The starting design is a 73-residue minibinder set against an ArsR family transcriptional regulator from the Erythrobacter/Porphyrobacter group.

Target: MSLAAAAAAQLLTIQRLEVLQLLADQPSGSANDAALCEALNAMSHVVSRDRMRELLFWLQAQGALHVLDLRMSSGMIVATLTERGHDIARGRSRIAGVAAIDGREA

Starting design: DNREILKAIFEYLERKGFSGFYRIILIVFLQALEPLKEKGGKEITEEEIEEAIEAMVKEMEEEARKAREEAAA

Binder helices 2 and 3 lie against a largely hydrophobic helical face of the target, formed by L3, A4, A6, A7, Q10, L11 and I14. Binder R23 pairs with target E18, while the far end of helix 3 follows the target from H45 to R51. Every structure and binding effect described here is computed, not measured. Each round edits the baseline, the best design so far.

### Round 1

Problem: What does G20K do in the loop before helix 2?

Solution: Predicted affinity holds steady, and the baseline stays. Glycine only grazes target S44, and lysine finds no lasting partner. Binder F29 also loses touch with target A7.

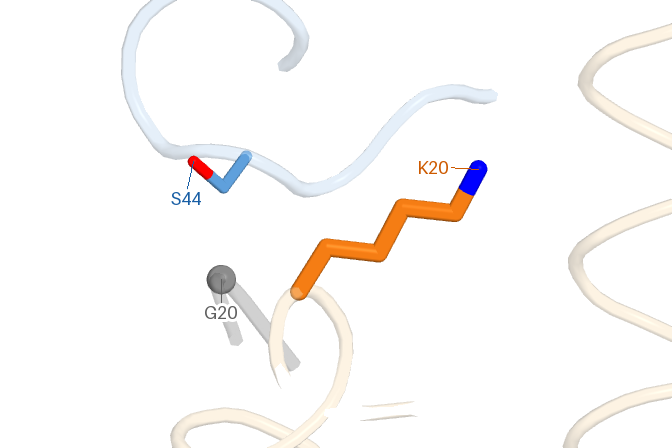
G20K near target S44, with the old side chain gray, the new one orange and target residues blue. Here and below, any dashes link polar atoms that lie close in one sampled model; the text follows the consensus of the predictions, so the two can differ.

### Round 2

Problem: How do R23P, E63D and E70N fare together?

Solution: Computed binding goes down, and the edits are dropped. No reliable pose emerges. In the baseline, R23 and E63 form salt bridges with target E18 and R51, and E70 hydrogen-bonds to the target R49 backbone. Proline may disturb helix 2, and the shorter side chains may not reach.

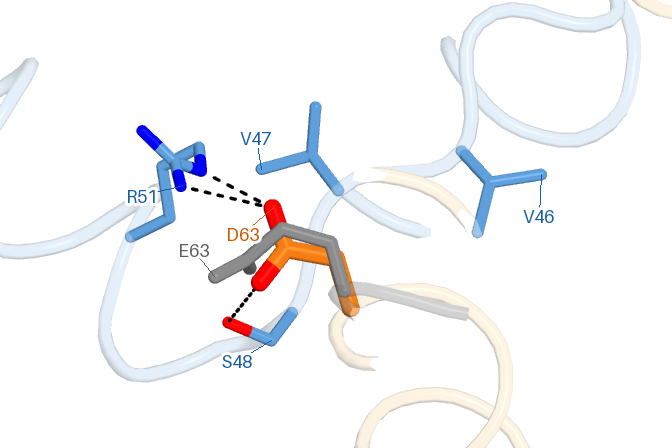
E63D beside target V46, V47, S48 and R51.

### Round 3

Problem: What follows from Q31N with E63Q?

Solution: The predicted effect is neutral, so neither is kept. N31 still rests against target Q10. Q63 gives up the salt bridge with target R51, but keeps both hydrogen bonds to target S48 and packs against V47 and R51. The charge seems dispensable here.

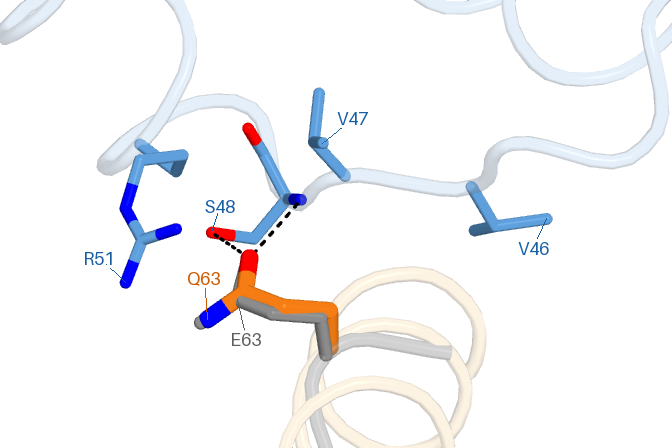
E63Q beside target V47, S48 and R51.

### Round 4

Problem: Does the charge reversal E34R in helix 2 matter?

Solution: Computed binding is essentially unchanged, as is the baseline. Neither side chain holds a steady contact with the target.

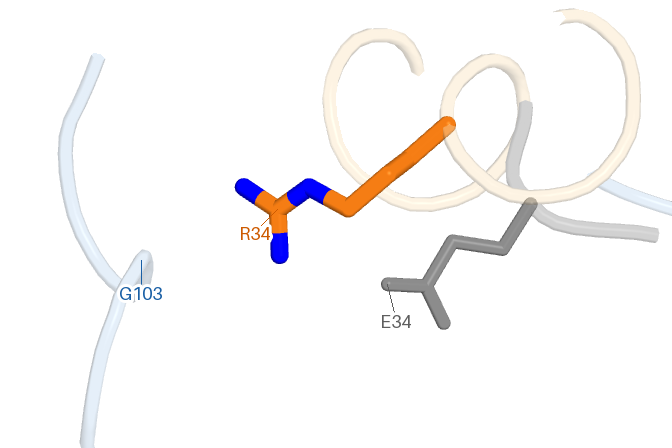
E34R near target G103.

### Round 5

Problem: What happens with V28L and K66N?

Solution: Predicted affinity falls sharply, and both are discarded. Valine nestles among target A7, Q10, L11 and I14, while K66 lies against target S48. Leucine may crowd that site, but the variant cannot be placed reliably and neither edit is tested alone.

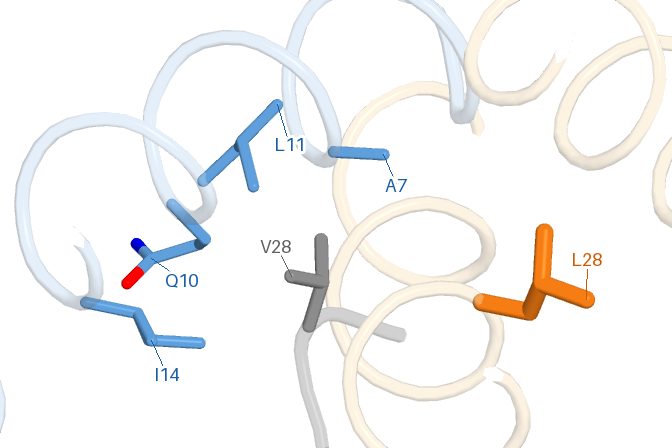
V28L laid onto the earlier pose, among target A7, Q10, L11 and I14.

### Round 6

Problem: What does F29M do in helix 2?

Solution: Predicted affinity barely moves, and F29 stays. The ring touches target L3 and A7, whereas flexible methionine touches only L3, at no evident cost.

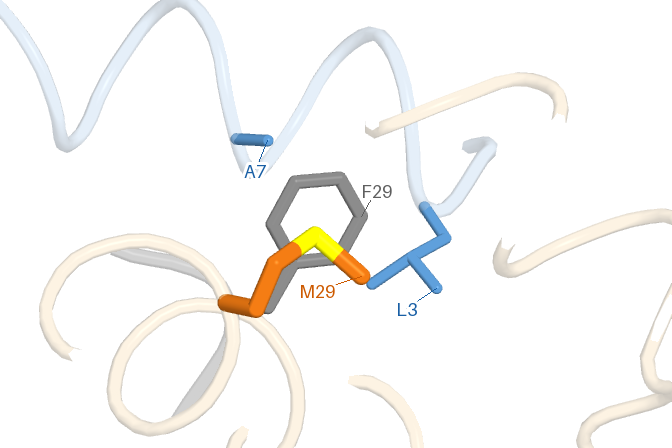
F29M beside target L3 and A7.

### Round 7

Problem: What does Q31N do alone?

Solution: The predicted effect is negligible, and the baseline stands. The shorter amide packs against target Q10, as glutamine does.

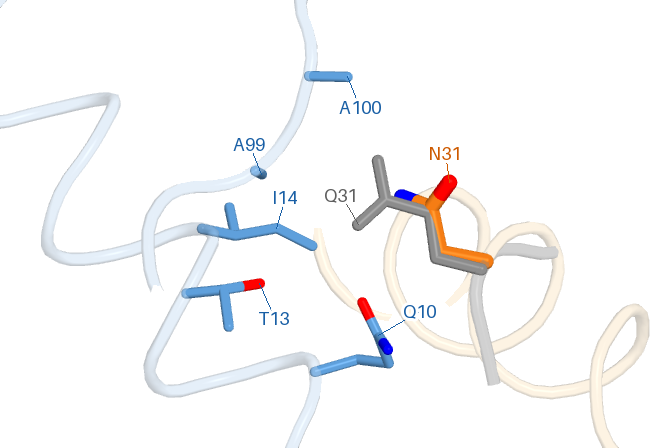
Q31N near target Q10, T13 and I14.

### Round 8

Problem: How does the design respond to I27R, E34R and M60L?

Solution: Predicted affinity rises, and all three enter the baseline. I27 merely brushes target I14, while arginine lays its long stem against it and forms a salt bridge with target E18. R34 grazes target D102. L60 lightly touches target L11 and H45, where methionine had no steady contact, and binder I24 gains target L11. Arginine's mix of hydrocarbon and charge plausibly suits position 27, though its contribution is not isolated.

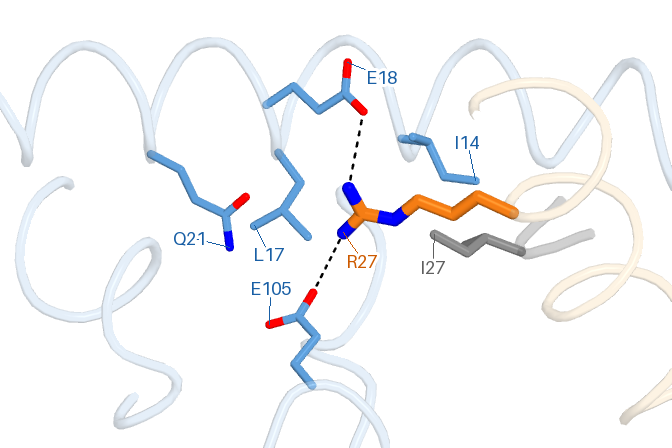
I27R beside target I14, L17 and E18.

### Round 9

Problem: What comes of R23L, R27K and A52I?

Solution: The predicted effect is negative, so none is kept. K27 preserves arginine's contacts, but L23 loses the salt bridge to target E18 and the backbone hydrogen bond and packing at target M43. I52 touches target L3 but no longer A4. Binder F29, Q31 and A32 also shed contacts, perhaps because the bulkier isoleucine pushes the helices away.

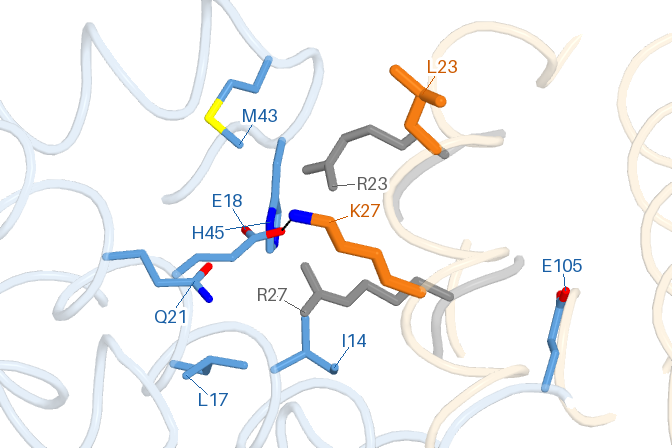
R27K and R23L near target I14, E18 and M43.

### Round 10

Problem: What is the effect of R23Y with F29R?

Solution: Computed binding goes down steeply, leaving the baseline in place. No trustworthy pose is found. Tyrosine cannot form a salt bridge with target E18, and arginine brings charge to where F29 meets hydrophobic target L3 and A7. Either could contribute.

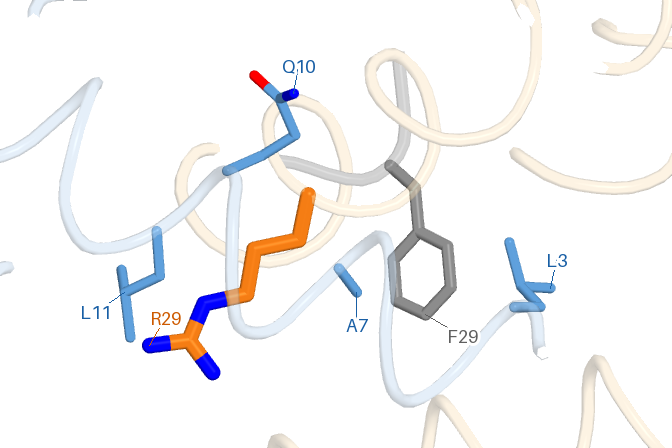
F29R laid onto the earlier pose, near target L3 and A7.

### Round 11

Problem: Where do Q31N, M56L and E63Q lead?

Solution: Predicted affinity increases, and the trio is adopted. N31 keeps target Q10 but loses I14. L56 covers target A7 and L11, as methionine did, and Q63 again trades away the salt bridge while holding target S48. Binder R34 gains packing and a backbone hydrogen bond at target G103. The two amide edits were neutral earlier, which hints at a better fit for leucine, but the baseline has changed since then.

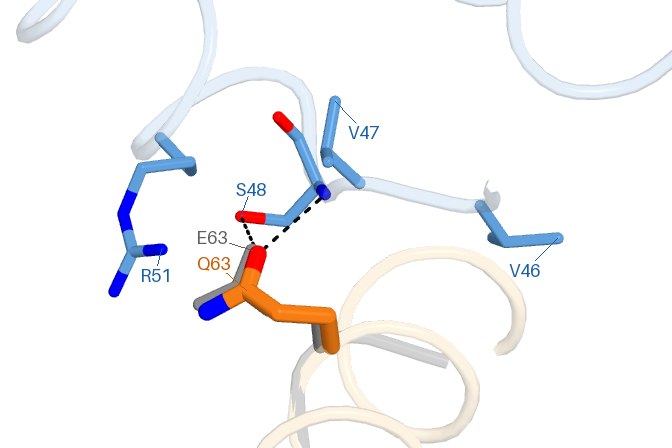
E63Q beside target V47, S48 and R51.

### Round 12

Problem: What does E70D do near the end of helix 3?

Solution: Computed binding stays level, and E70 remains. Glutamate packs against target S48 and R49 and hydrogen-bonds to the backbone of R49 and D50. Aspartate keeps only the R49 hydrogen bond, but also avoids the close approach to negatively charged D50, so loss and relief may balance.

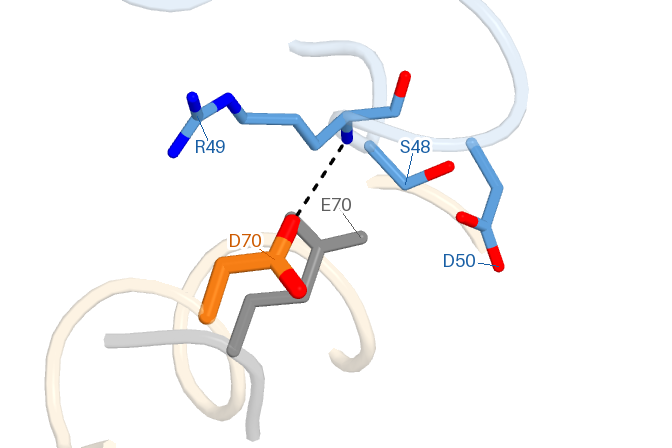
E70D beside target S48, R49 and D50.

### Round 13

Problem: How do I24Y, R27W and Q63W fare?

Solution: Predicted affinity decreases greatly, and all are rejected. In the baseline, I24 meets target L11 and H45, R27 meets target I14, and Q63 bonds to target S48. Three large rings may overfill these sites, though no dependable pose exists to show it.

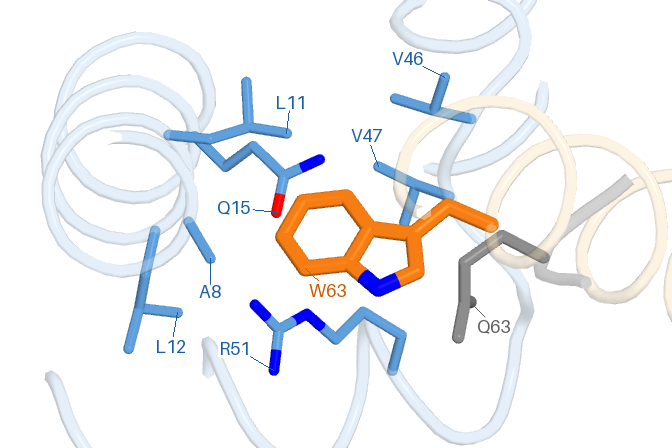
Q63W near target L11, V46, V47 and R51.

### Round 14

Problem: What happens with E70L?

Solution: The predicted effect is strongly negative, so glutamate stays. Leucine touches target R49, but its side chain cannot hydrogen-bond to the backbone there. Binder R34 and L56 also lose packing against target G103 and A7, respectively. Since aspartate is tolerated, a hydrogen-bond acceptor probably matters more than length.

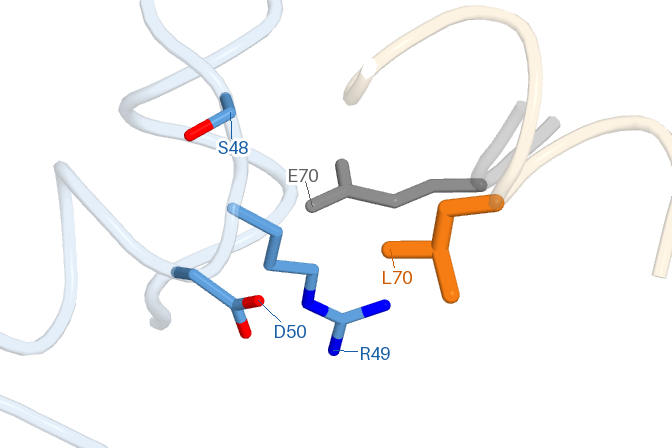
E70L beside target S48, R49 and D50.

### Round 15

Problem: What do R23P, V28T and E70N do together?

Solution: Predicted affinity falls, and the baseline holds. P23 loses target E18 and M43, and N70 only skims target S48 to D50, without the backbone hydrogen bonds. T28 exchanges target I14 for Q10 and brings a hydroxyl to hydrophobic A7 and L11. Binder A32 gains target A7, but the losses apparently outweigh that.

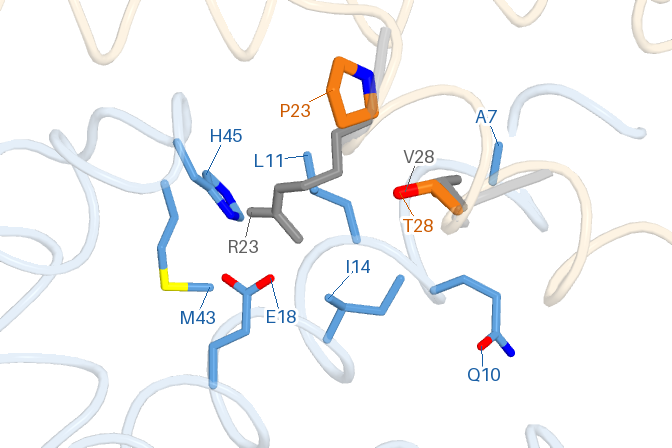
V28T and R23P near target L11, I14, E18 and M43.

### Round 16

Problem: What results from G20S with V28Y?

Solution: Computed binding goes far down, and neither carries forward. The pose becomes uncertain. G20 hardly meets target S44 and tolerated lysine earlier, so suspicion falls on tyrosine, which may not fit valine's place against target A7, L11 and I14.

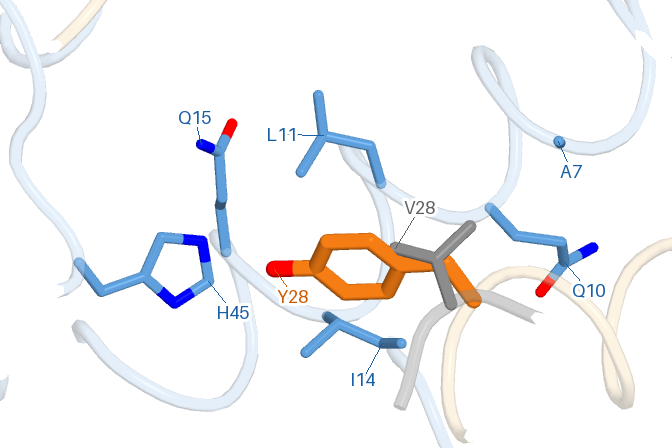
V28Y among target A7, Q10, L11 and I14.

### Round 17

Problem: What does F29M do on the present baseline?

Solution: Computed binding goes up, and M29 is kept. Both side chains touch only target L3. Nearby, binder V28, A32 and L33 gain target Q10, A7 and L3, respectively, while R34 lets go of target G103. Methionine may let helix 2 settle closer. The same edit was neutral in round 6, so its value seems to depend on the surrounding sequence.

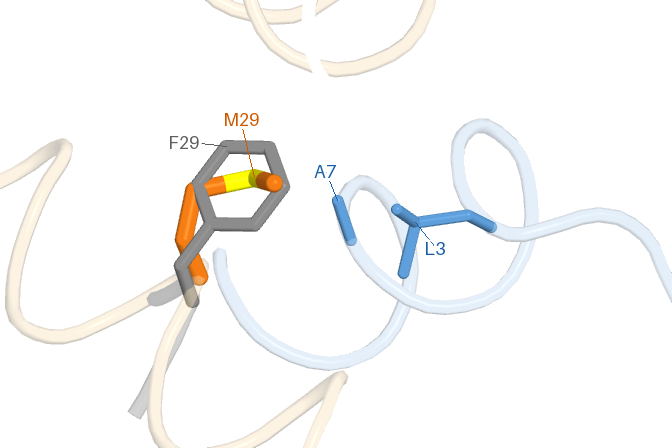
F29M beside target L3 and A7.

### Round 18

Problem: What comes of F21N with V28A?

Solution: The predicted effect is positive, and both join the baseline. Loop residue F21 has no steady contact, whereas asparagine hydrogen-bonds to the target M43 backbone and packs against S44. A28 keeps target Q10 and L11 but gives up A7 and I14. Binder R23 loses its M43 hydrogen bond, R27 its E18 salt bridge, and M29 its L3 contact. The new loop contact may help, but the contacts alone do not explain the gain.

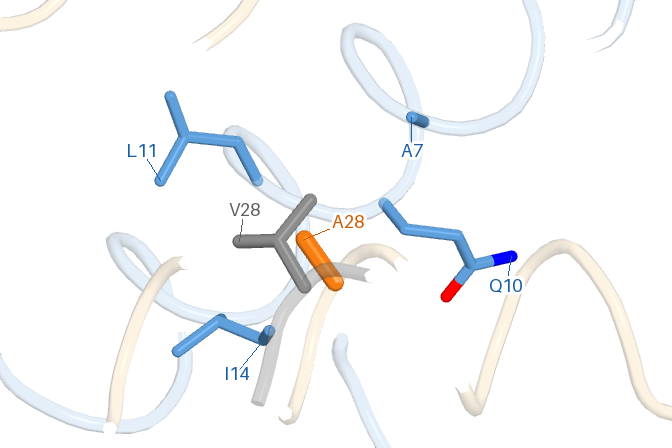
V28A among target A7, Q10, L11 and I14.

### What the predictions favor

The best design carries F21N, I27R, V28A, F29M, Q31N, E34R, M56L, M60L and E63Q. It has a confidently modelled interface and far higher predicted affinity than the start.

Final design: DNREILKAIFEYLERKGFSGNYRIILRAMLNALRPLKEKGGKEITEEEIEEAIEALVKELEEQARKAREEAAA

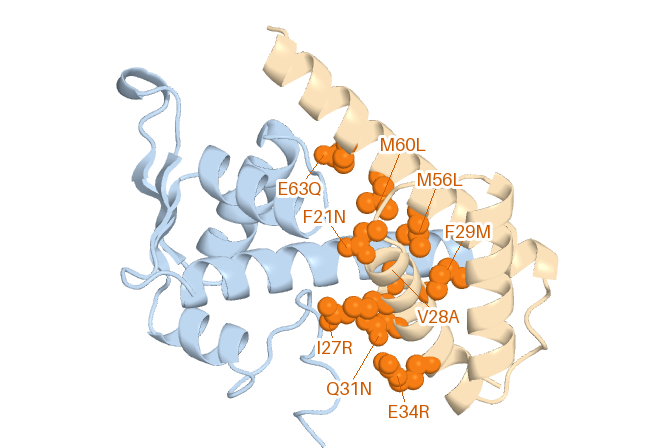
The final complex, with the target pale blue, the binder pale orange and side chains that differ from the start as orange spheres.

Against the target's helical face from L3 to L11, the predictions favor compact hydrophobic side chains: alanine at binder positions 28, 32 and 52, and leucine at 33, 56 and 60, with flexible methionine alongside at 29. At the edges, binder I24, R27 and N31 rest against target H45, I14 and Q10.

Along the target stretch from M43 to R51, they favor polar groups that can reach the backbone: asparagine at binder position 21, glutamine or glutamate at 63, and an acidic residue at 70. Binder K66 lies against target S48, and E59 pairs with target R51.

The clearest edit to avoid is leucine at 70. Bulk at 28 or 52, charge at 29, large rings at 24, 27 and 63, and replacing R23 all accompany lower predicted affinity. These are tested only in combinations, however, and R23 itself holds no steady contact in the final model.